Minibinder variants against an altrosamine N-acetyltransferase

A tyrosine on a helix, beside an exposed strand edge, marks the binding site on UDP-4-amino-4,6-dideoxy-N-acetyl-beta-L-altrosamine N-acetyltransferase from Pseudomonadota. The designs below are variants of a 77-residue minibinder against this target. Every structure is computed, and every effect comes from comparing predicted interfaces, with nothing measured.

Target sequence: MTEDDLELVLKWRNAPPVRSFMLTQQEISLDDHRVWFASASRNSARALLVFEVGGEPLGHMNFKIDLSDEIADWGFYAAPDAPRGTGRAMGSKALEYGFTTLRLHKICGQVLDFNTASRKMHETLGFRREGILREQKQMNGVWRDLVCYGLLAQEWSAREGK

Starting binder sequence: GDAAEAAAAREEFRLALPLFLRLLADAIARGLPHVVEPVEDDDPDAPPALRLSFDSYDPADPDGPRLRVILTLSFPN

Here is the predicted structure of the unmutated complex.
């Protein structure tokens, strides 16, 4: 990810449609984003991805990998003006990458309870709901649940074989 | 302490190096554009690190979707 990608991804992350569904609701300064990127780029247990179609960057994704168990948490967001369906396309490509290239055993996602679009996307991609972390995140003085999703490599392979 | 931190850093490296090498070898074998470069850091105490960057895409559909992938390998002291 280049410095220009950093600024573009920050612009996407801070846009109101995207920000309203992030675990951290506040706008992130460019300096804070640079600190995060430097830390994330130096963490050998992270893979950072930019999703592009026809040379157009449309989203950002990452895996935080537990290398000893080959399990990763994933996170992502699409550009605010990305076409409908971009989140599913990004997710599908990231799953292929995570299971075939990173050779992960399991990919996990946590979704704020009111983020209906992300919850539907996880279900569409074949994730299994594994639980709810009750009142796990405080947002604007309100405690919100996190819905936990998981997908195993064998489950993904069976889906793709059809 | 310091000994525990050093042991943790060596274990992290032991686990991360095979992944880094596998991704690099895969990019080379698939003919994907890739870069391996040192990570520049203003902190003189930062450990040395290498960054692998490459595009993962279907060569038969070069205008289709692709992922630009970045992975960093830090070396223990």
């Amino acid at each position: 990810m280049t410095e220009d990608d950093l600024e573009l991804v920050l612009k996407w992350r801070n846009a109101p449609p995207v920000r309203s569904f992030m675990l951290t609701q506040q706008e992130i300064s460019l300096d804070d984003h640079r600190v995060w990127f430097a830390s994330a780029s130096r963490n050998s247990a992270r893979a950072l991805l930019v999703f592009e179609v026809g040379g157009e960057p449309l989203g950002h994704m990452n895996f935080k990998i537990d290398l000893s168990d080959e399990i990763a948490d994933w996170g992502f967001y699409a550009a605010p003006d990305a076409p409908r369906g971009t989140g599913r396309a990004m997710g599908s490509k990231a799953l292929e990458y995570g299971f075939t290239t990173l050779r992960l055993h399991k990919i996990c996602g946590q979704v704020l309870d009111f983020n209906t679009a992300s919850r539907k996307m996880h279900e569409t991609l074949g994730f299994r709901r594994e639980g709810i972390l009750r009142e796990q995140k405080q947002m604007n003085g309100v405690w919100r649940d996190l819905v936990c999703y998981g997908l195993l490599a064998q489950e993904w392979s069976a889906r793709e074989g059809k | 302490g310091d000994a525990a931190e050093a042991a943790a850093a060596r274990e992290e490296f032991r686990l991360a190096l095979p992944l880094f090498l596998r991704l690099l070898a895969d990019a080379i074998a698939r003919g994907l554009p890739h870069v391996v470069e040192p990570v520049e850091d203003d902190d003189p105490d930062a450990p040395p690190a290498l960054r692998l960057s490459f595009d993962s895409y279907d060569p038969a559909d070069p205008d289709g979707p692709r992922l630009r992938v970045i992975l960093t390998l830090s070396f223990p002291n």

The tyrosine is target Y97. The binder's third strand pairs with the target backbone at L48, V50 and E52, while its first helix lies against target L67, S68 and T101 to R103. All mutations are in the binder. Each design is compared with the parent sequence, meaning the best design up to that point.

R68M changes a third-strand arginine that forms salt bridges with target D5 and E52 and a backbone hydrogen bond with target V50. Summary for R68M: a predicted setback. The model cannot place this binder reliably. Methionine is long but uncharged, so the loss of the salt bridges is a likely cause.

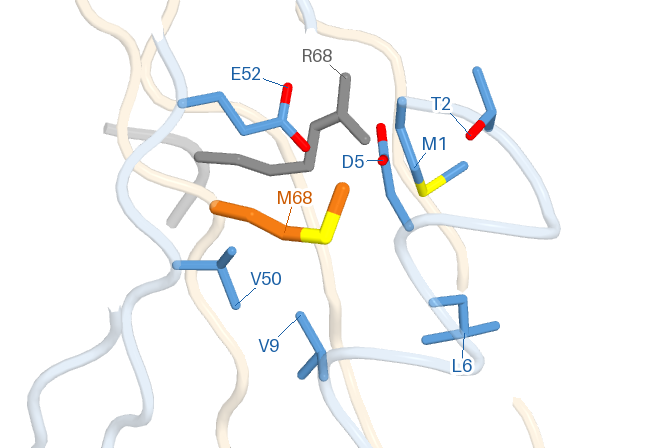
R68M near target D5, V50 and E52, with the old side chain in gray, the new one in orange and target residues in blue. Here and below, any dashes link polar atoms that lie close in one sampled model; the description keeps to bonds found in a majority of the models.

F54Y alters a second-strand residue that grazes target Y97, and D63N alters a loop residue whose backbone bonds to target G54. Predicted binding with this pair holds, and the parent sequence stays. The new tyrosine lies against target Y97 and hydrogen-bonds to it, but the bond to G54 goes and binder P65 leaves target K93. Gains and losses may cancel.

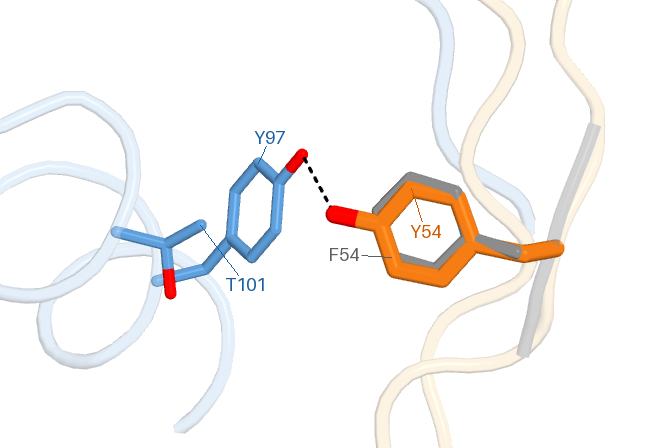
F54Y with target Y97 and T101, the old binder laid onto the new pose.

L15A shortens a first-helix leucine resting on target L67 and S68, while R68K replaces the arginine that bridges target D5 and E52. Predicted binding verdict, L15A and R68K in the binder: steady. Neither is carried forward. The alanine still reaches target L67, and the lysine keeps E52 and V50 but loses D5. Retaining a positive charge may be enough in this setting.

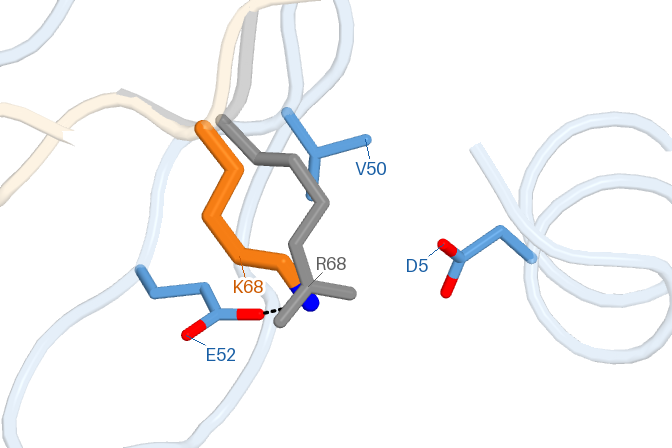
R68K with target D5, V50 and E52.

L23I changes a first-helix residue lying on target T101 and L102, and S56F changes a second-strand serine against target Y97. The binder bearing both is predicted to engage the target far more tightly than the parent sequence does, and it becomes the new parent. The isoleucine keeps the same partners, while the phenylalanine spreads over target K93, E96 and Y97. More buried surface or a better helix fit could be responsible, but neither mutation is tested alone.

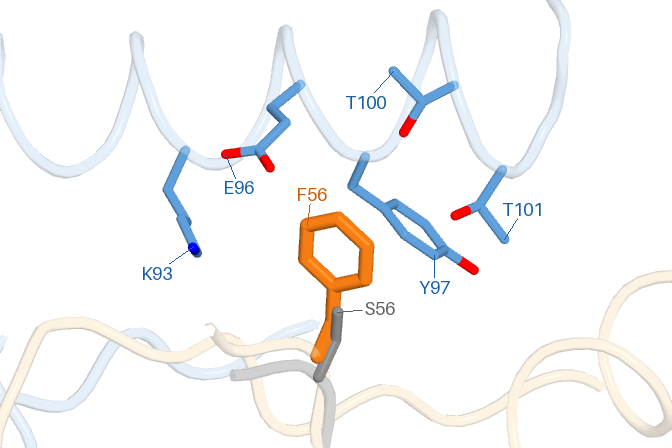
S56F with target K93, E96, Y97, T100 and T101.

R66T replaces a third-strand arginine whose backbone pairs with target E52. The R66T variant is predicted to bind about equally well and is not kept. Threonine makes the same backbone bond, which suggests that the pairing does not need an arginine side chain.

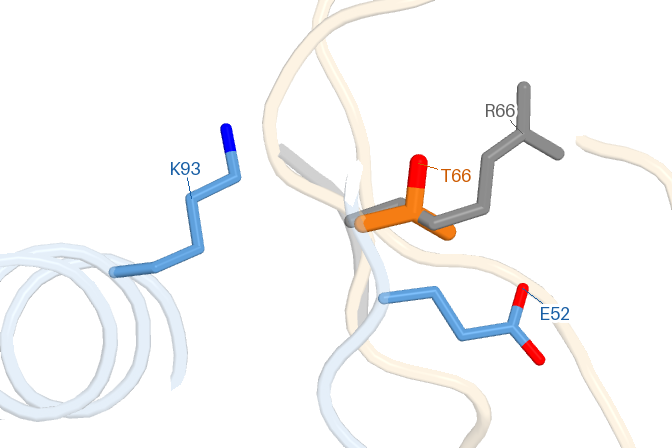
R66T with target E52 and K93.

A16I enlarges a first-helix alanine that only brushes target S44 and L67. Summary for A16I: a setback in predicted binding. The isoleucine instead skims target A40 and A45, and several contacts elsewhere disappear, including binder L15 with target S68. The extra bulk probably nudges the helix out of its seat.

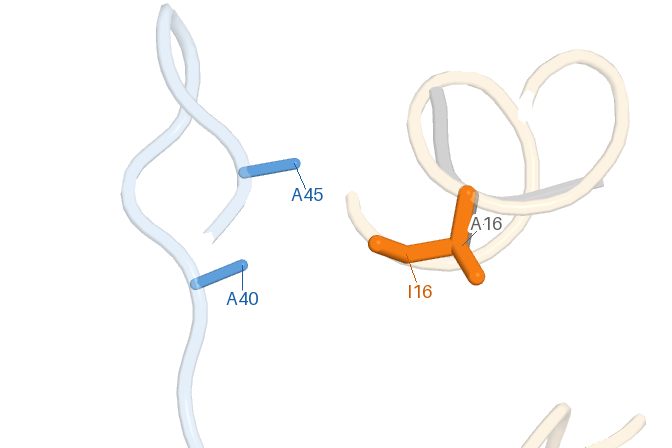
A16I with target A40 and A45, the old binder laid onto the new pose.

F56D puts a small acid in place of the ring covering target K93, E96 and Y97. Modelled binding with F56D holds, and the parent sequence keeps phenylalanine. Aspartate touches only Y97 of the three, but binder E12 gains target S44 and binder R22 bonds to the backbone of target T101. These contacts may compensate, or the ring may contribute less than its footprint suggests.

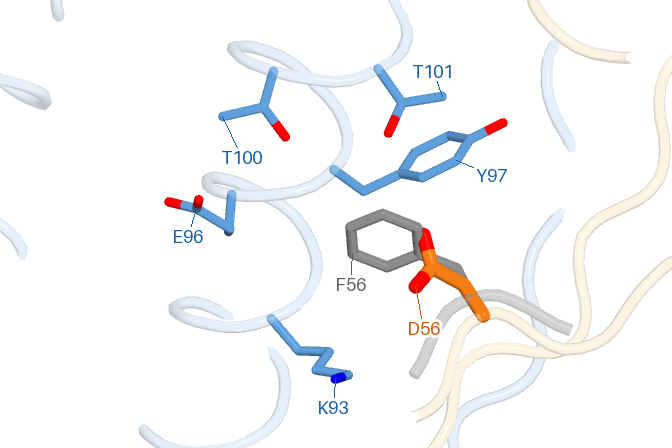
F56D with target K93, E96, Y97, T100 and T101.

A49K in the second strand and Y57Q in a loop change residues in faint contact with target R42 and K93, respectively. Computed binding verdict for the pair: worsened. The lysine finds no lasting partner, and the glutamine stays marginal. Binder R66 gains a salt bridge to target E52, but binder D41 loses its own to target R42. A new positive charge near that arginine could be the trouble, though Y57Q may share the blame.

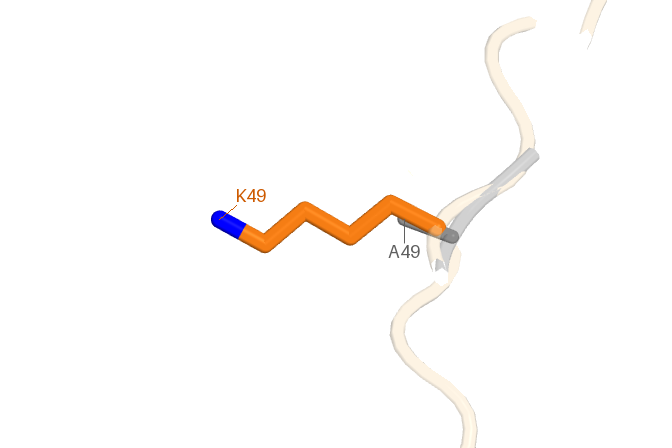
A49K, the old binder laid onto the new pose, with no target residue close enough to draw.

F56M replaces the ring on target K93, E96 and Y97, and R68Y replaces the arginine paired with target D5 and E52. The binder bearing them is expected to engage the target far less tightly than the parent sequence does. Methionine retains only target Y97, and tyrosine meets target V18 and V50 but forms no salt bridge. Since binder position 56 tolerates aspartate, the lost charge at 68 is the likelier cause.

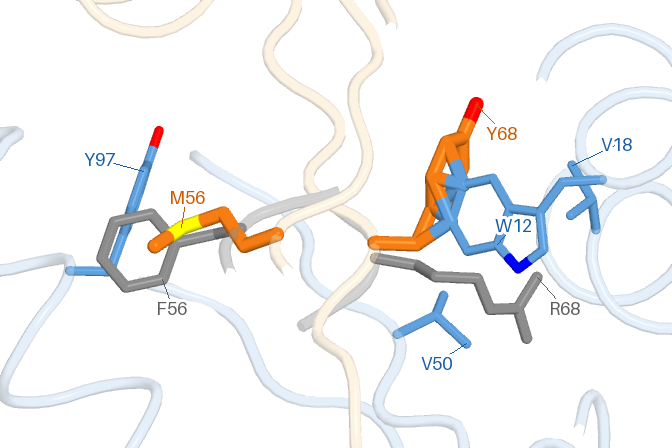
R68Y and F56M with target W12, V18, V50 and Y97, the old binder laid onto the new pose.

I70D changes a third-strand isoleucine that touches target M1 and pairs with the backbone of target L48. The I70D variant binds better, by prediction, and becomes the parent sequence. Aspartate stays against M1 and hydrogen-bonds to its backbone, although the L48 bond is lost. A polar group seems to suit the exposed backbone at the start of the target chain.

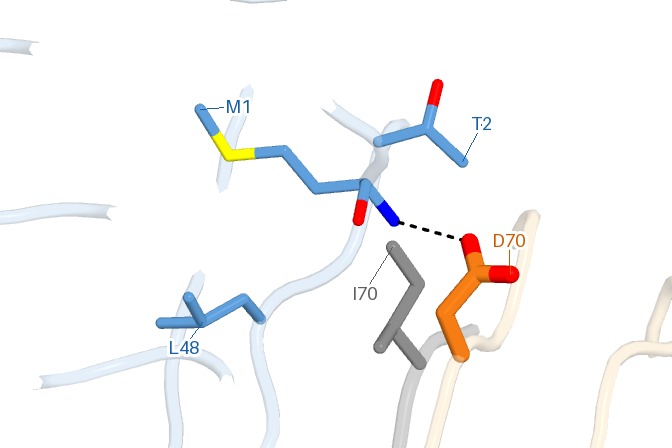
I70D with target M1, T2 and L48.

V69M lengthens a third-strand valine lying on target L49 and Y97, and D70L replaces the aspartate bonded to target M1. Summary for these mutations: a predicted setback. Methionine keeps the valine's partners, while leucine touches target M1 and F37 and restores the backbone bond to L48. Losing the aspartate's hydrogen bond would fit the previous result, but crowding by methionine is also possible.

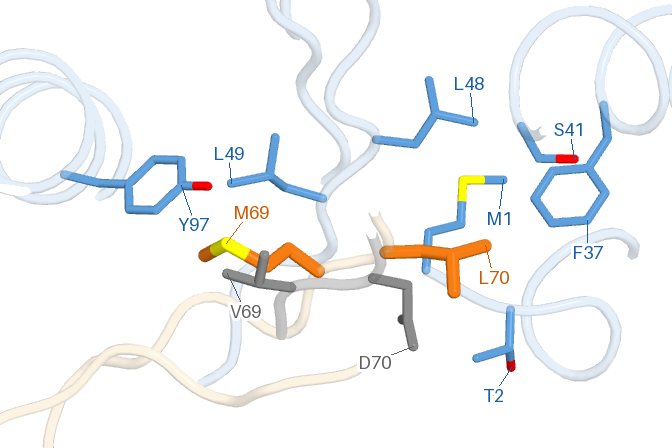
D70L and V69M with target M1, F37, L48, L49 and Y97.

L67Y changes the binder's third-strand leucine, which sits among target L49, F51, K93, A94 and Y97. Predicted binding with L67Y worsens sharply. No dependable arrangement of the complex emerges. The largely nonpolar pocket between the target's strand and helix probably cannot accommodate a larger ring with a hydroxyl on it.

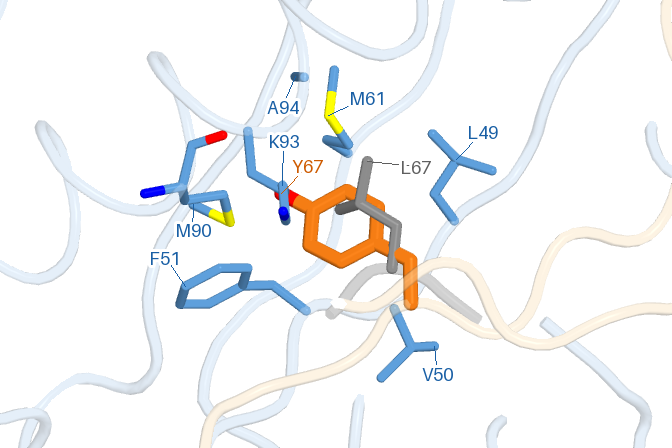
L67Y laid onto the earlier design's pose, with target L49, F51, M61, K93 and A94.

E12D shortens a first-helix residue at the fringe of target L67, and R68E reverses the charge facing target D5 and E52. Predicted binding verdict, E12D and R68E in the binder: greatly worsened. The placement is too uncertain to read contacts from. Repulsion between the new glutamate and the two target acids is the natural inference, although it is not separated from E12D.

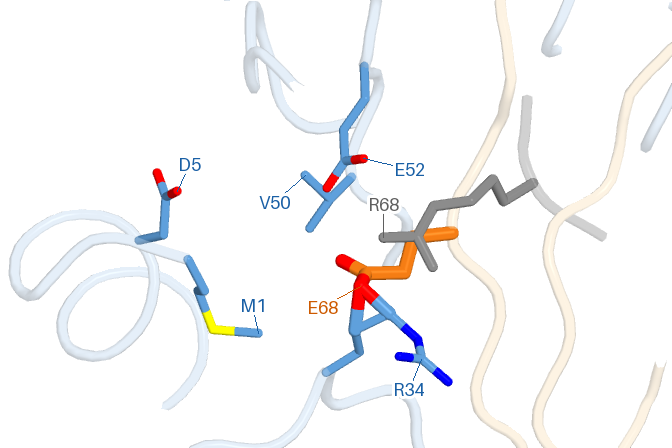
R68E with target M1, D5, R34, V50 and E52.

R30N replaces a first-helix arginine hydrogen-bonded to target T100, and D45R changes a loop residue with no regular target partner. The binder bearing both is modelled to engage the target about as tightly as the parent sequence does, and it is not kept. Neither new residue holds a contact, and binder D26 and I23 lose target T101 and L102, respectively. These particular helix contacts appear dispensable.

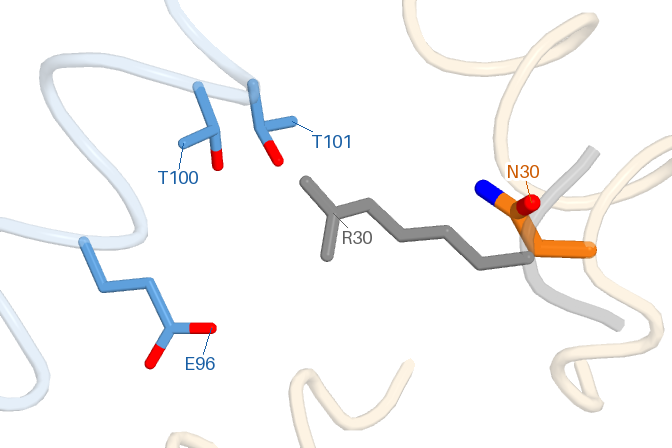
R30N with target E96, T100 and T101.

R66V changes the arginine that pairs with the backbone of target E52 and, in this parent sequence, also leans on that residue. The R66V variant is predicted to bind far worse. The backbone bond survives, but the binder shifts and its first helix loses contacts with target S68, T101 and L102. Similarly shaped threonine is tolerated in an earlier parent, so branching alone is a poor explanation, and the position may prefer a polar side chain.

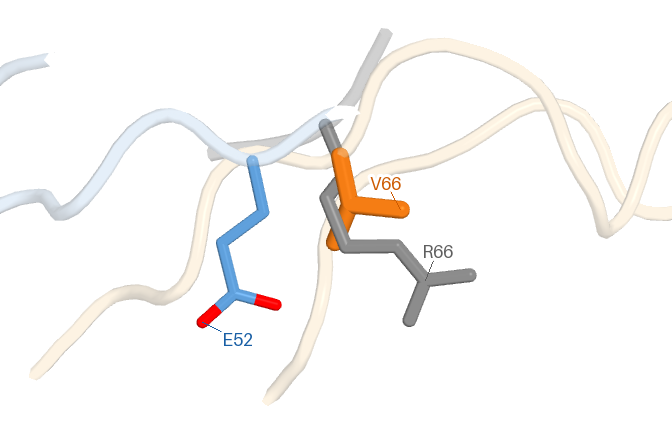
R66V with target E52, the old binder laid onto the new pose.

R68W replaces the arginine bridging target D5 and E52, and S74Q lengthens a third-strand serine bonded to the backbone of target R42. Summary for R68W with S74Q: a large predicted setback. Tryptophan keeps target V50 but neither salt bridge, glutamine has no stable partner, and binder D70 loses its bond to target M1. The loss of charge probably matters, and S74Q may add to it.

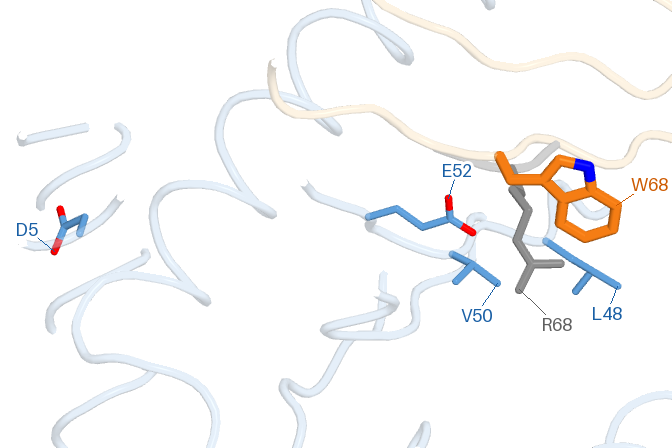
R68W with target D5, L48, V50 and E52.

R68K, now on its own, changes the same arginine, which touches target V50 as well as D5 and E52. Computed binding with R68K worsens. Lysine keeps all these partners, so the local contacts do not explain the result, though binder L15 and L19 lose target S68 and L102. Taken with the neutral design that includes L15A, lysine looks like an unreliable substitute.

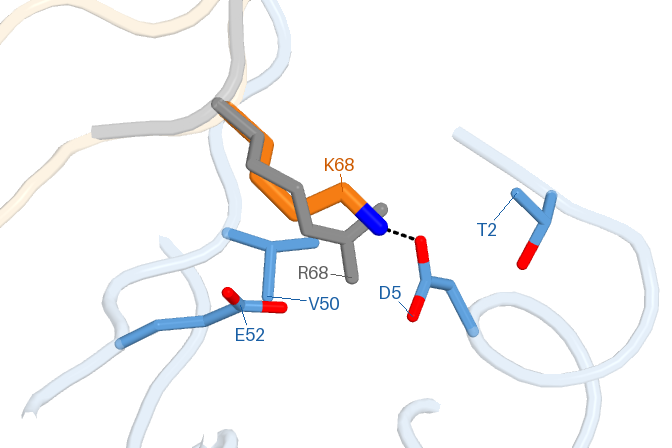
R68K with target T2, D5, V50 and E52.

L71Q changes a third-strand leucine that just reaches target S44 and R46. Predicted binding verdict, L71Q in the binder: improved. This design becomes the parent sequence. Glutamine hydrogen-bonds to the backbone of both target residues, while binder F54 loses contact with target Y97. The amide probably satisfies backbone groups to which leucine can offer nothing.

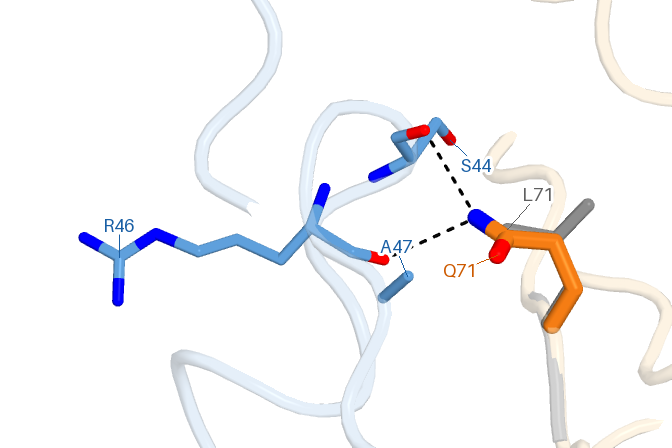
L71Q with target S44, R46 and A47.

R66H replaces the arginine that rests on target E52 and pairs with its backbone. The binder bearing R66H is predicted to engage the target about as tightly as the parent sequence does, so arginine stays. Histidine preserves the backbone bond. Binder D70 gains target T2, while binder D55 comes near the like charge of target E52. The result fits a position that accepts various polar residues.

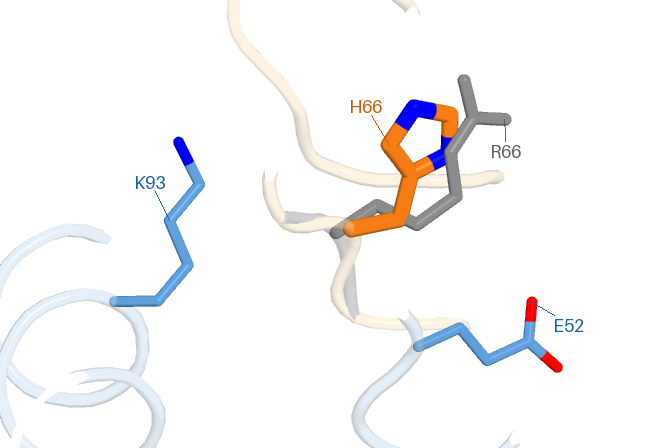
R66H with target E52 and K93.

The best design overall carries L23I, S56F, I70D and L71Q. Its interface is modelled with confidence, and its predicted binding is far better than that of the starting sequence.

Final binder sequence: GDAAEAAAAREEFRLALPLFLRILADAIARGLPHVVEPVEDDDPDAPPALRLSFDFYDPADPDGPRLRVDQTLSFPN

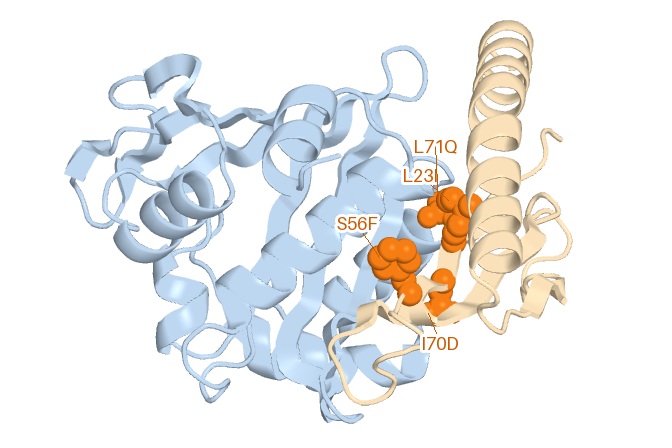
The whole final complex, with the target in pale blue, the binder in pale orange and the side chains that differ from the start as orange spheres.

The predictions favor a binder whose third strand pairs with the target's strand edge at V50 and E52. On that binder strand they favor leucine at 67 for the pocket beside target Y97, with valine retained at 69, and arginine at 68 for target D5 and E52. Further along, they favor polar side chains that bond to the target backbone: aspartate at 70 and glutamine at 71, next to the retained T72 and S74. Binder I23 and F56 are favored as a pair, although position 56 also accepts aspartate, and position 66 accepts arginine, threonine or histidine.

In the binder, the predictions argue against an uncharged or acidic residue at 68, where even lysine can carry a cost, and against tyrosine at 67, valine at 66 and the bulk of isoleucine at 16. A49K with Y57Q and V69M with D70L are also disfavored as pairs.